Client: The target is a yeast cell wall synthesis Kre9/Knh1-like N-terminal domain-containing protein from Fomitopsidaceae, possibly just one domain of it: MKVTRSVLLAFVAAASALVLDAPNNWHANERVTERWQEQNGDPAQFGLQLAAANNNNKNNNRNWDVANNVRTANEQVSFQVPNVPAGRYFLRAVDTNNQNKVYAQTARFDIASGNSN

The starting design is a 68-residue minibinder: QEEKITEEQRERLKRLFEEIFKKADEGDVEEVKRLLEETLREVNGQSSALLKLYNEYFDRVEAKLAAQ

Here is the predicted structure of the unmutated complex.
Amino acid sequence: MKVTRSVLLAFVAAASALVLDAPNNWHANERVTERWQEQNGDPAQFGLQLAAANNNNKNNNRNWDVANNVRTANEQVSFQVPNVPAGRYFLRAVDTNNQNKVYAQTARFDIASGNSN
Amino acid sequence: QEEKITEEQRERLKRLFEEIFKKADEGDVEEVKRLLEETLREVNGQSSALLKLYNEYFDRVEAKLAAQ
Repeated sequence: MKVTRSVLLAFVAAASALVLDAPNNWHANERVTERWQEQNGDPAQFGLQLAAANNNNKNNNRNWDVANNVRTANEQVSFQVPNVPAGRYFLRAVDTNNQNKVYAQTARFDIASGNSN
Repeated sequence: QEEKITEEQRERLKRLFEEIFKKADEGDVEEVKRLLEETLREVNGQSSALLKLYNEYFDRVEAKLAAQ
């Protein structure tokens, strides 16, 4: 019999990072809405970036600024998914003045091609 | 080096991913996804270096699942 209770205790410290919803059913060039839950201690604003998941290419620094100066209290933002190849991605919430400072990211999700129609 | 991962953070993340690797070996994809999300919530907001390590472990989980 498996015991899974230890994992539940592991996330008690999540109060200092906004909780970004993982995107679902996104297509390139599609207008989408990303949502999150504001947490205590979150920045008042952030930049939202789409980042390519690791494709085994170390020179892969591909990311796209999909929304700038997003107000955290709005708990949602709409934008057009960039024209990216179908693949695995995640979103990052970064500091507006220092994109090396990442406040939070999503789990990975698929973006499908939008070029069919 | 901008930010160092503390020994405590590194050990904690390693332990969490040991459990995730075990669930992946068992083929329990839904539990893997759930645990990855819970782990991400814990590491979010701590440091960019810890998130980088999280993503490296995540790559290994995805490779393990794809091999099955």

How does it sit?

Consultant: Binder L40, in helix 2, lies against target Q105, T106 and A107, while N44 and G45 in the following loop hydrogen-bond to the backbone of a target strand. Along helix 3, S48 and L51 meet target V102, N55 bonds to target Q105, and F58, D59 and E62 gather around target R108. Every structure and outcome here is computed, with no experimental confirmation.

Client: What do the substitutions L40H, N55D and F58Q do to the binder?

Consultant: Predicted affinity is lower. The mutant has no reliable placement, so its contacts are unknown. Replacing hydrophobic L40 and F58 with polar residues may weaken their packing, but the effects cannot be separated.

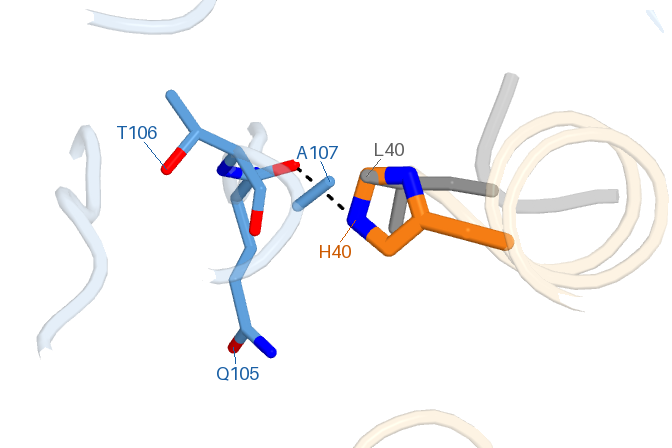
L40H beside target Q105, T106 and A107, with the old side chain gray, the new one orange and target residues blue. In every panel, a dashed line is a polar contact in that particular model; a bond that most other predictions lack is treated as absent in the text.

Client: And R41K, Y54L and N55D?

Consultant: That mutant comes out far behind the start in the prediction and cannot be placed confidently. Binder R41 and Y54 only grazed the target, whereas N55 hydrogen-bonded to it, making N55D a plausible but unproven cause.

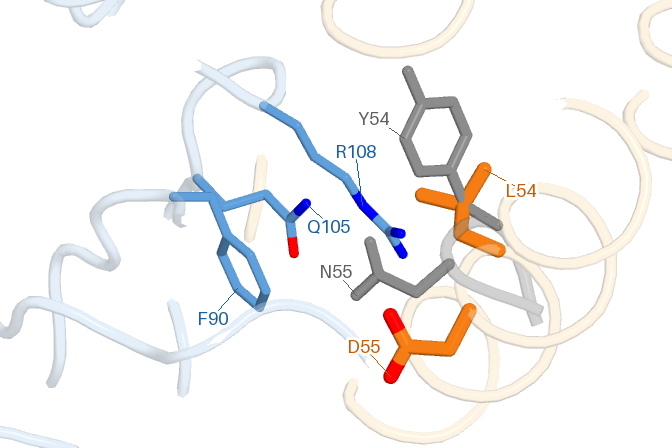
N55D and Y54L overlaid on the earlier pose, near target F90, Q105 and R108.

Client: What about L40I, R41F and D59Y?

Consultant: It is far inferior by the score, with an uncertain pose, so the start remains the current lead. Tyrosine cannot keep D59's salt bridge to target R108, and isoleucine's branching may fit poorly where L40 packed.

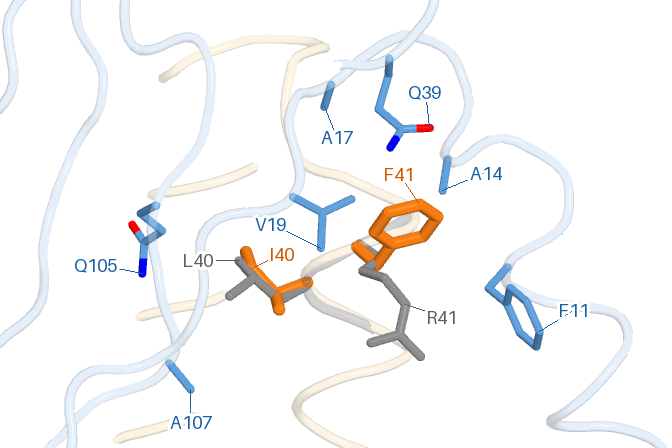
L40I and R41F overlaid on the earlier pose, near target F11, V19, Q105 and A107.

Client: How does E42G fare?

Consultant: Predicted affinity is higher, and this becomes the current lead. E42, in helix 2, only brushed target F11; glycine brushes target F11 and V12. The pose shifts, bringing binder R12 and L16 against F11, while D59 leaves target N54. Removing a charged side chain may let this hydrophobic target loop settle closer.

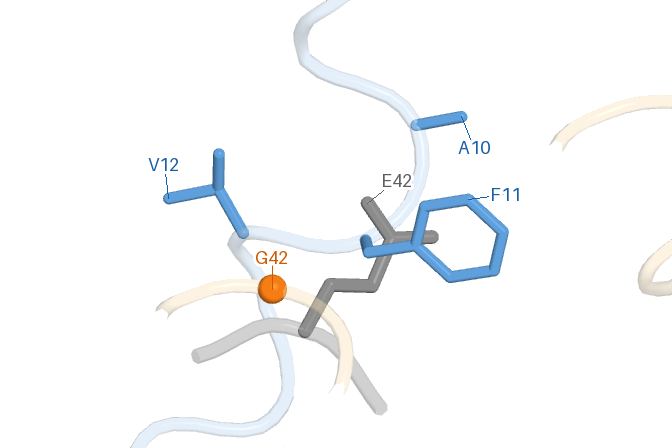
E42G beside target A10, F11 and V12.

Client: Suppose E38D, S48Q and L51M are added.

Consultant: The mutant falls far behind in the prediction, and its placement is unresolved. In the current lead, S48 hydrogen-bonds to the backbone of target N100 and V102, L51 rests on target V102 and Q105, and E38 hardly makes contact. Longer side chains at 48 and 51 might upset that close fit.

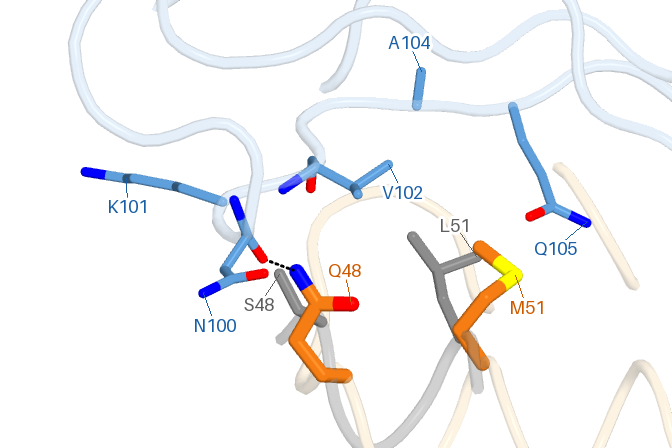
S48Q and L51M near target N100, V102 and Q105.

Client: What happens with N44G alone?

Consultant: Predicted affinity is much lower, and no dependable pose emerges. N44 sat against target A104 and hydrogen-bonded to the backbone of target Q105. Glycine removes that side chain and adds flexibility, probably costing the loop an anchor.

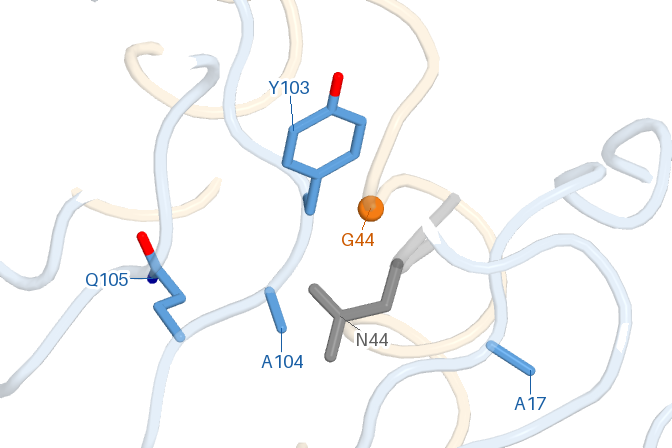
N44G beside target Y103, A104 and Q105.

Client: And E8A?

Consultant: It is about level by the score, so the current lead stays. Neither residue at this helix 1 position contacts the target consistently. Binder R12 gains a hydrogen bond to the backbone of target A10, without evident benefit.

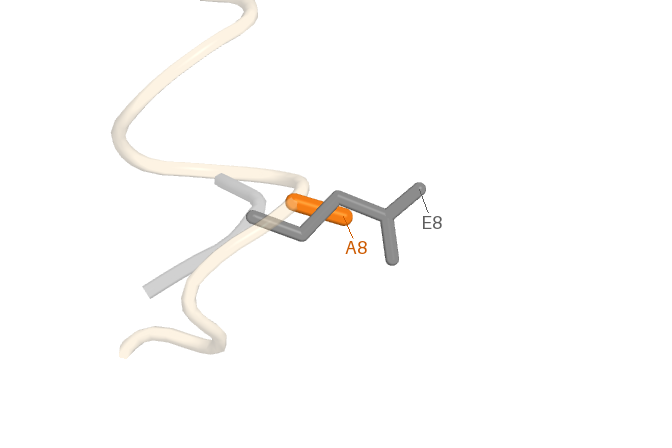
E8A, with no target residue close enough to draw.

Client: What about E8A together with L16M and F58V?

Consultant: That comes out far ahead in the prediction, and all three join E42G in the current lead. In helix 1, L16 lay against target F11, whereas flexible M16 meets target L9. The smaller V58 keeps F58's contact with target R108, and binder Q9 loses its contact with F11. Since E8A alone was neutral, the gain probably involves L16M, F58V or both.

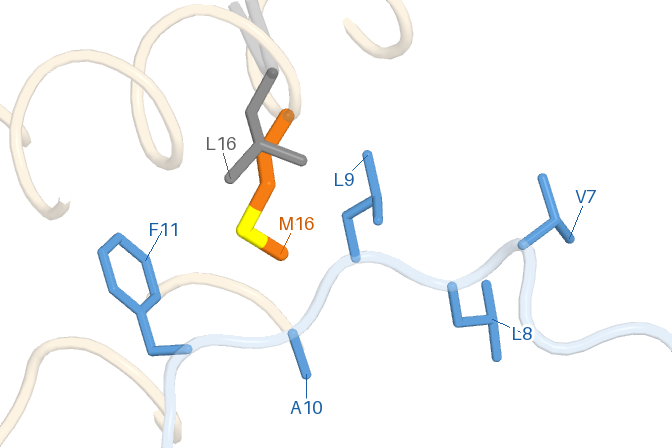
L16M beside target L8, L9 and F11.

Client: How do R12P, G42S and D59Q compare?

Consultant: The mutant is far inferior by the score. R12 covered target L9 and F11, but proline keeps only F11, which S42 also presses against. Q59 gives up the salt bridge to target R108. The lost charge pairing or proline's strain on helix 1 could be responsible.

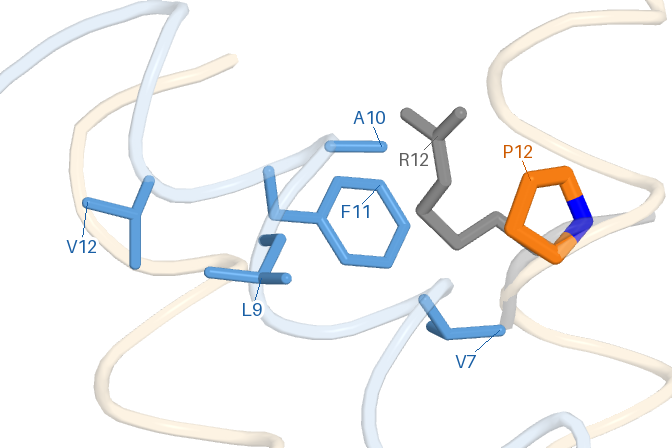
R12P beside target L9 and F11.

Client: And M16I, Y54F and D59E?

Consultant: Predicted affinity is lower. I16 contacts target L8 and F11 instead of L9, and position 54 still just skims target Q105. E59 keeps its charge yet loses the salt bridge to target R108, suggesting that length matters there, though its share is unknown.

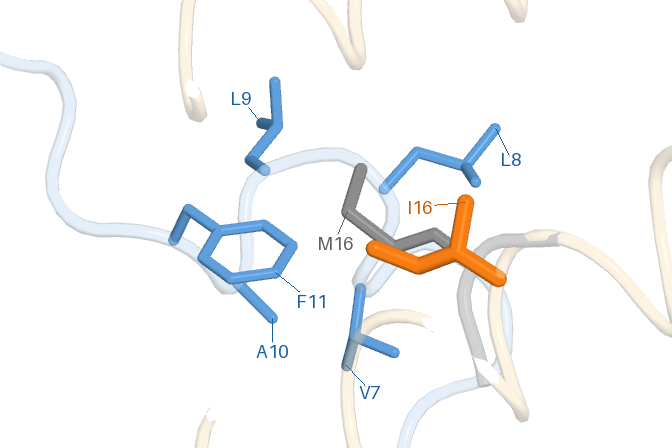
M16I beside target L8, L9 and F11.

Client: What does I20V do?

Consultant: Predicted affinity is essentially unchanged, and the substitution is not kept. Neither side chain at this helix 1 position has a lasting target contact. An added hydrogen bond from binder N55 to target R108 brings no clear advantage.

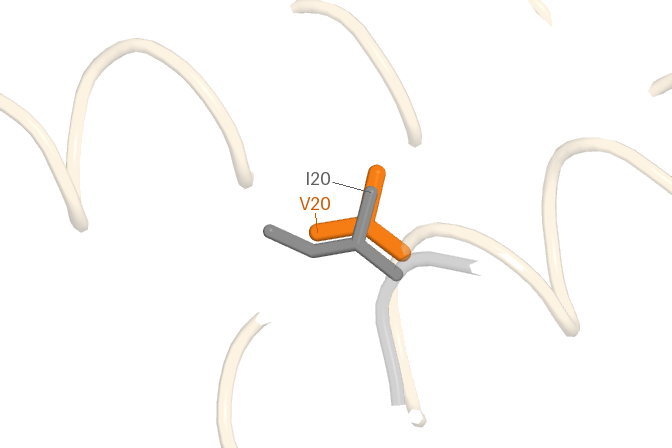
I20V, with no target residue near enough to show.

Client: How about G45I?

Consultant: It comes out behind in the prediction. The loop glycine lightly touched target A15, A17 and Y103; isoleucine packs against target V12, A15, S16 and A17, and further contacts appear elsewhere. Those gains do not explain the decline. Perhaps the loop needs a backbone shape that glycine adopts more easily.

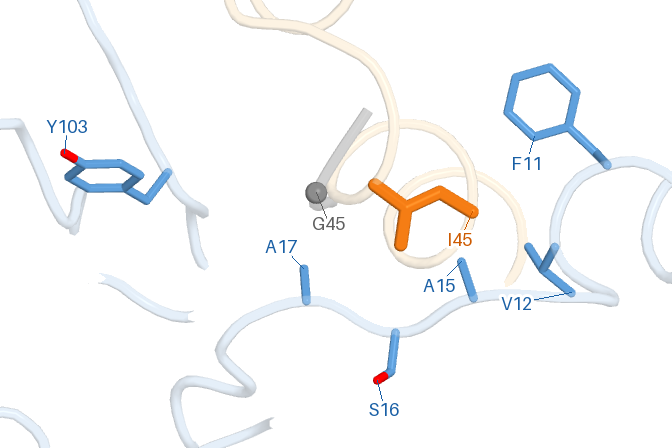
G45I among target V12, A15, S16, A17 and Y103.

Client: What follows from N44M, L51E and E62P?

Consultant: Predicted affinity is far lower, with no trustworthy pose. Methionine lacks N44's hydrogen-bonding amide, glutamate puts charge where L51 met target V102, and proline removes E62's salt bridges to target R88 and R108. Any of these could contribute.

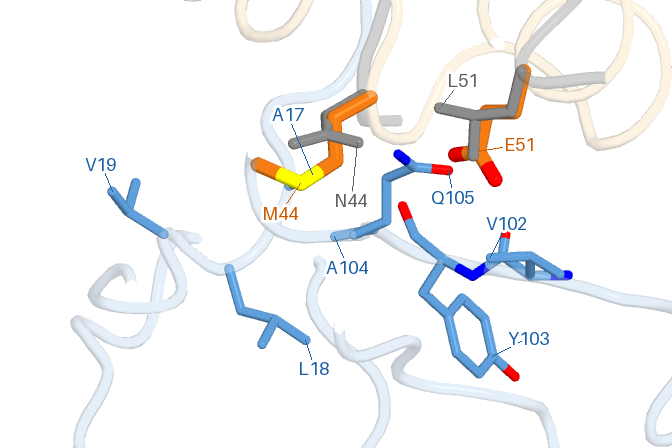
N44M and L51E overlaid on the earlier pose, near target V102, A104 and Q105.

Client: And E62D?

Consultant: It roughly ties in the prediction, so E62 stays. Aspartate keeps the salt bridges to target R88 and R108 and also rests against R88. Either acid appears to reach.

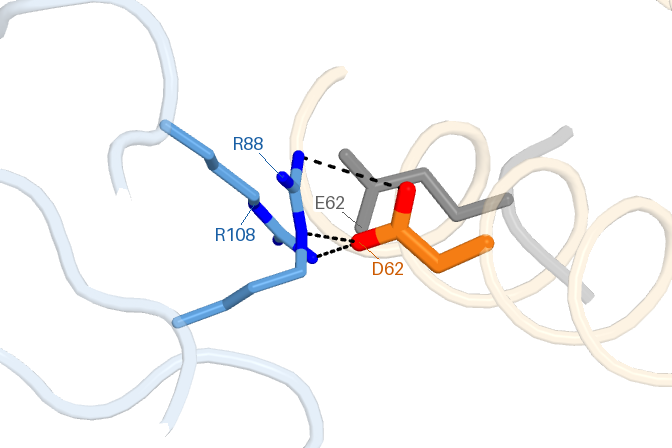
E62D beside target R88 and R108.

Client: What about N55F?

Consultant: By the score it is far inferior, and its position on the target is uncertain. N55 hydrogen-bonded to target Q105 and made a backbone hydrogen bond with target R108. A bulky, nonpolar ring probably disrupts that polar fit.

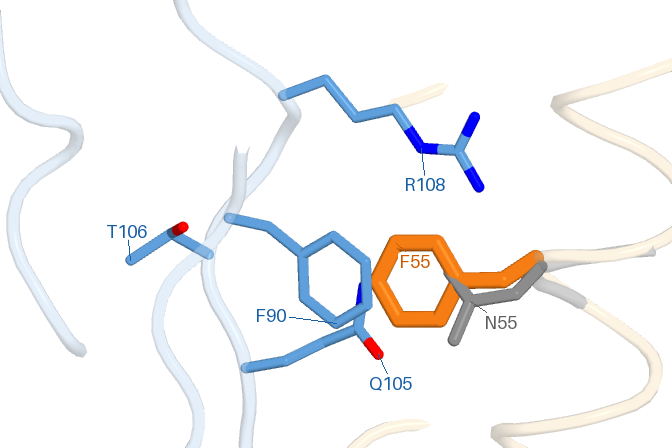
N55F overlaid on the earlier pose, near target F90, Q105 and R108.

Client: How do E3W, R12V and V43W fare?

Consultant: They land far behind in the prediction. W3, near the binder's N terminus, loses the salt bridge to target K101. Binder position 12 moves from target L9 and F11 to L8, and position 43 from target F11 to V12. New contacts with target R5 apparently fail to compensate.

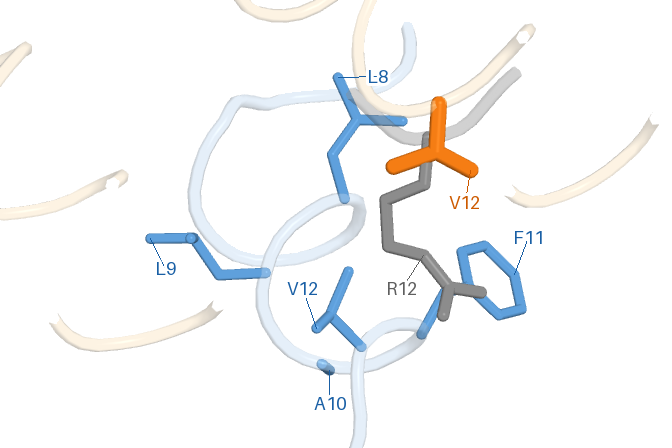
R12V beside target L8, L9 and F11.

Client: And E38P, L51R and E62K?

Consultant: Predicted affinity is much lower, and the new contacts cannot be assigned reliably. Proline may distort helix 2, arginine brings charge to L51's packing site, and lysine may repel target R88 and R108, which E62 paired with.

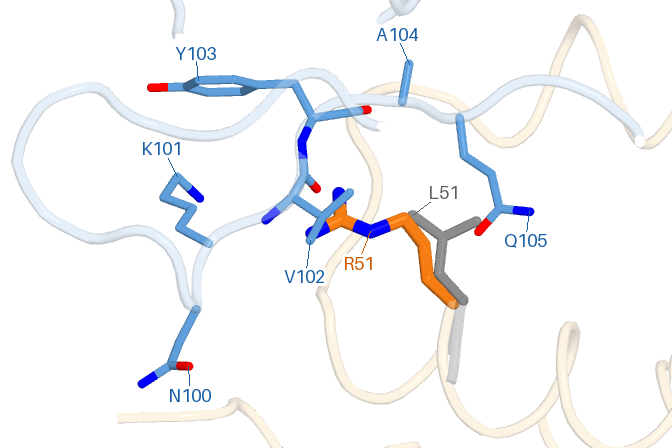
L51R overlaid on the earlier pose, near target K101, V102 and Q105.

Client: Which design is best overall?

Consultant: The one carrying E8A, L16M, E42G and F58V, which has a confidently modelled interface and far higher predicted affinity than the start: QEEKITEAQRERLKRMFEEIFKKADEGDVEEVKRLLEETLRGVNGQSSALLKLYNEYVDRVEAKLAAQ

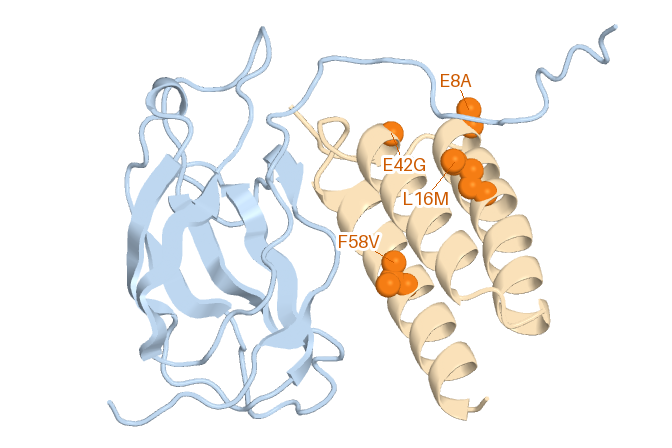
The final complex, with the target pale blue, the binder pale orange and side chains that differ from the start as orange spheres.

Client: So what does this target want from a binder?

Consultant: The predictions favor a close fit along target N100 to R108, with hydrogen bonds from binder N44, S48 and N55 and aliphatic packing from L40, L51 and V58. They favor acids facing the target's basic residues: E3 for K101, D59 for R108, and glutamate or aspartate at 62 for R88 and R108. The target's hydrophobic L9 and F11 are best covered by binder R12, L13, R15, M16 and V43, with glycine at 42.

Single substitutions argue against removing the N44 side chain, putting an aromatic ring at 55 or adding bulk at G45, even when that adds contacts. Helix prolines, charge at 51 and lost salt bridges also look unfavorable in the predictions, though that evidence comes only from combined substitutions.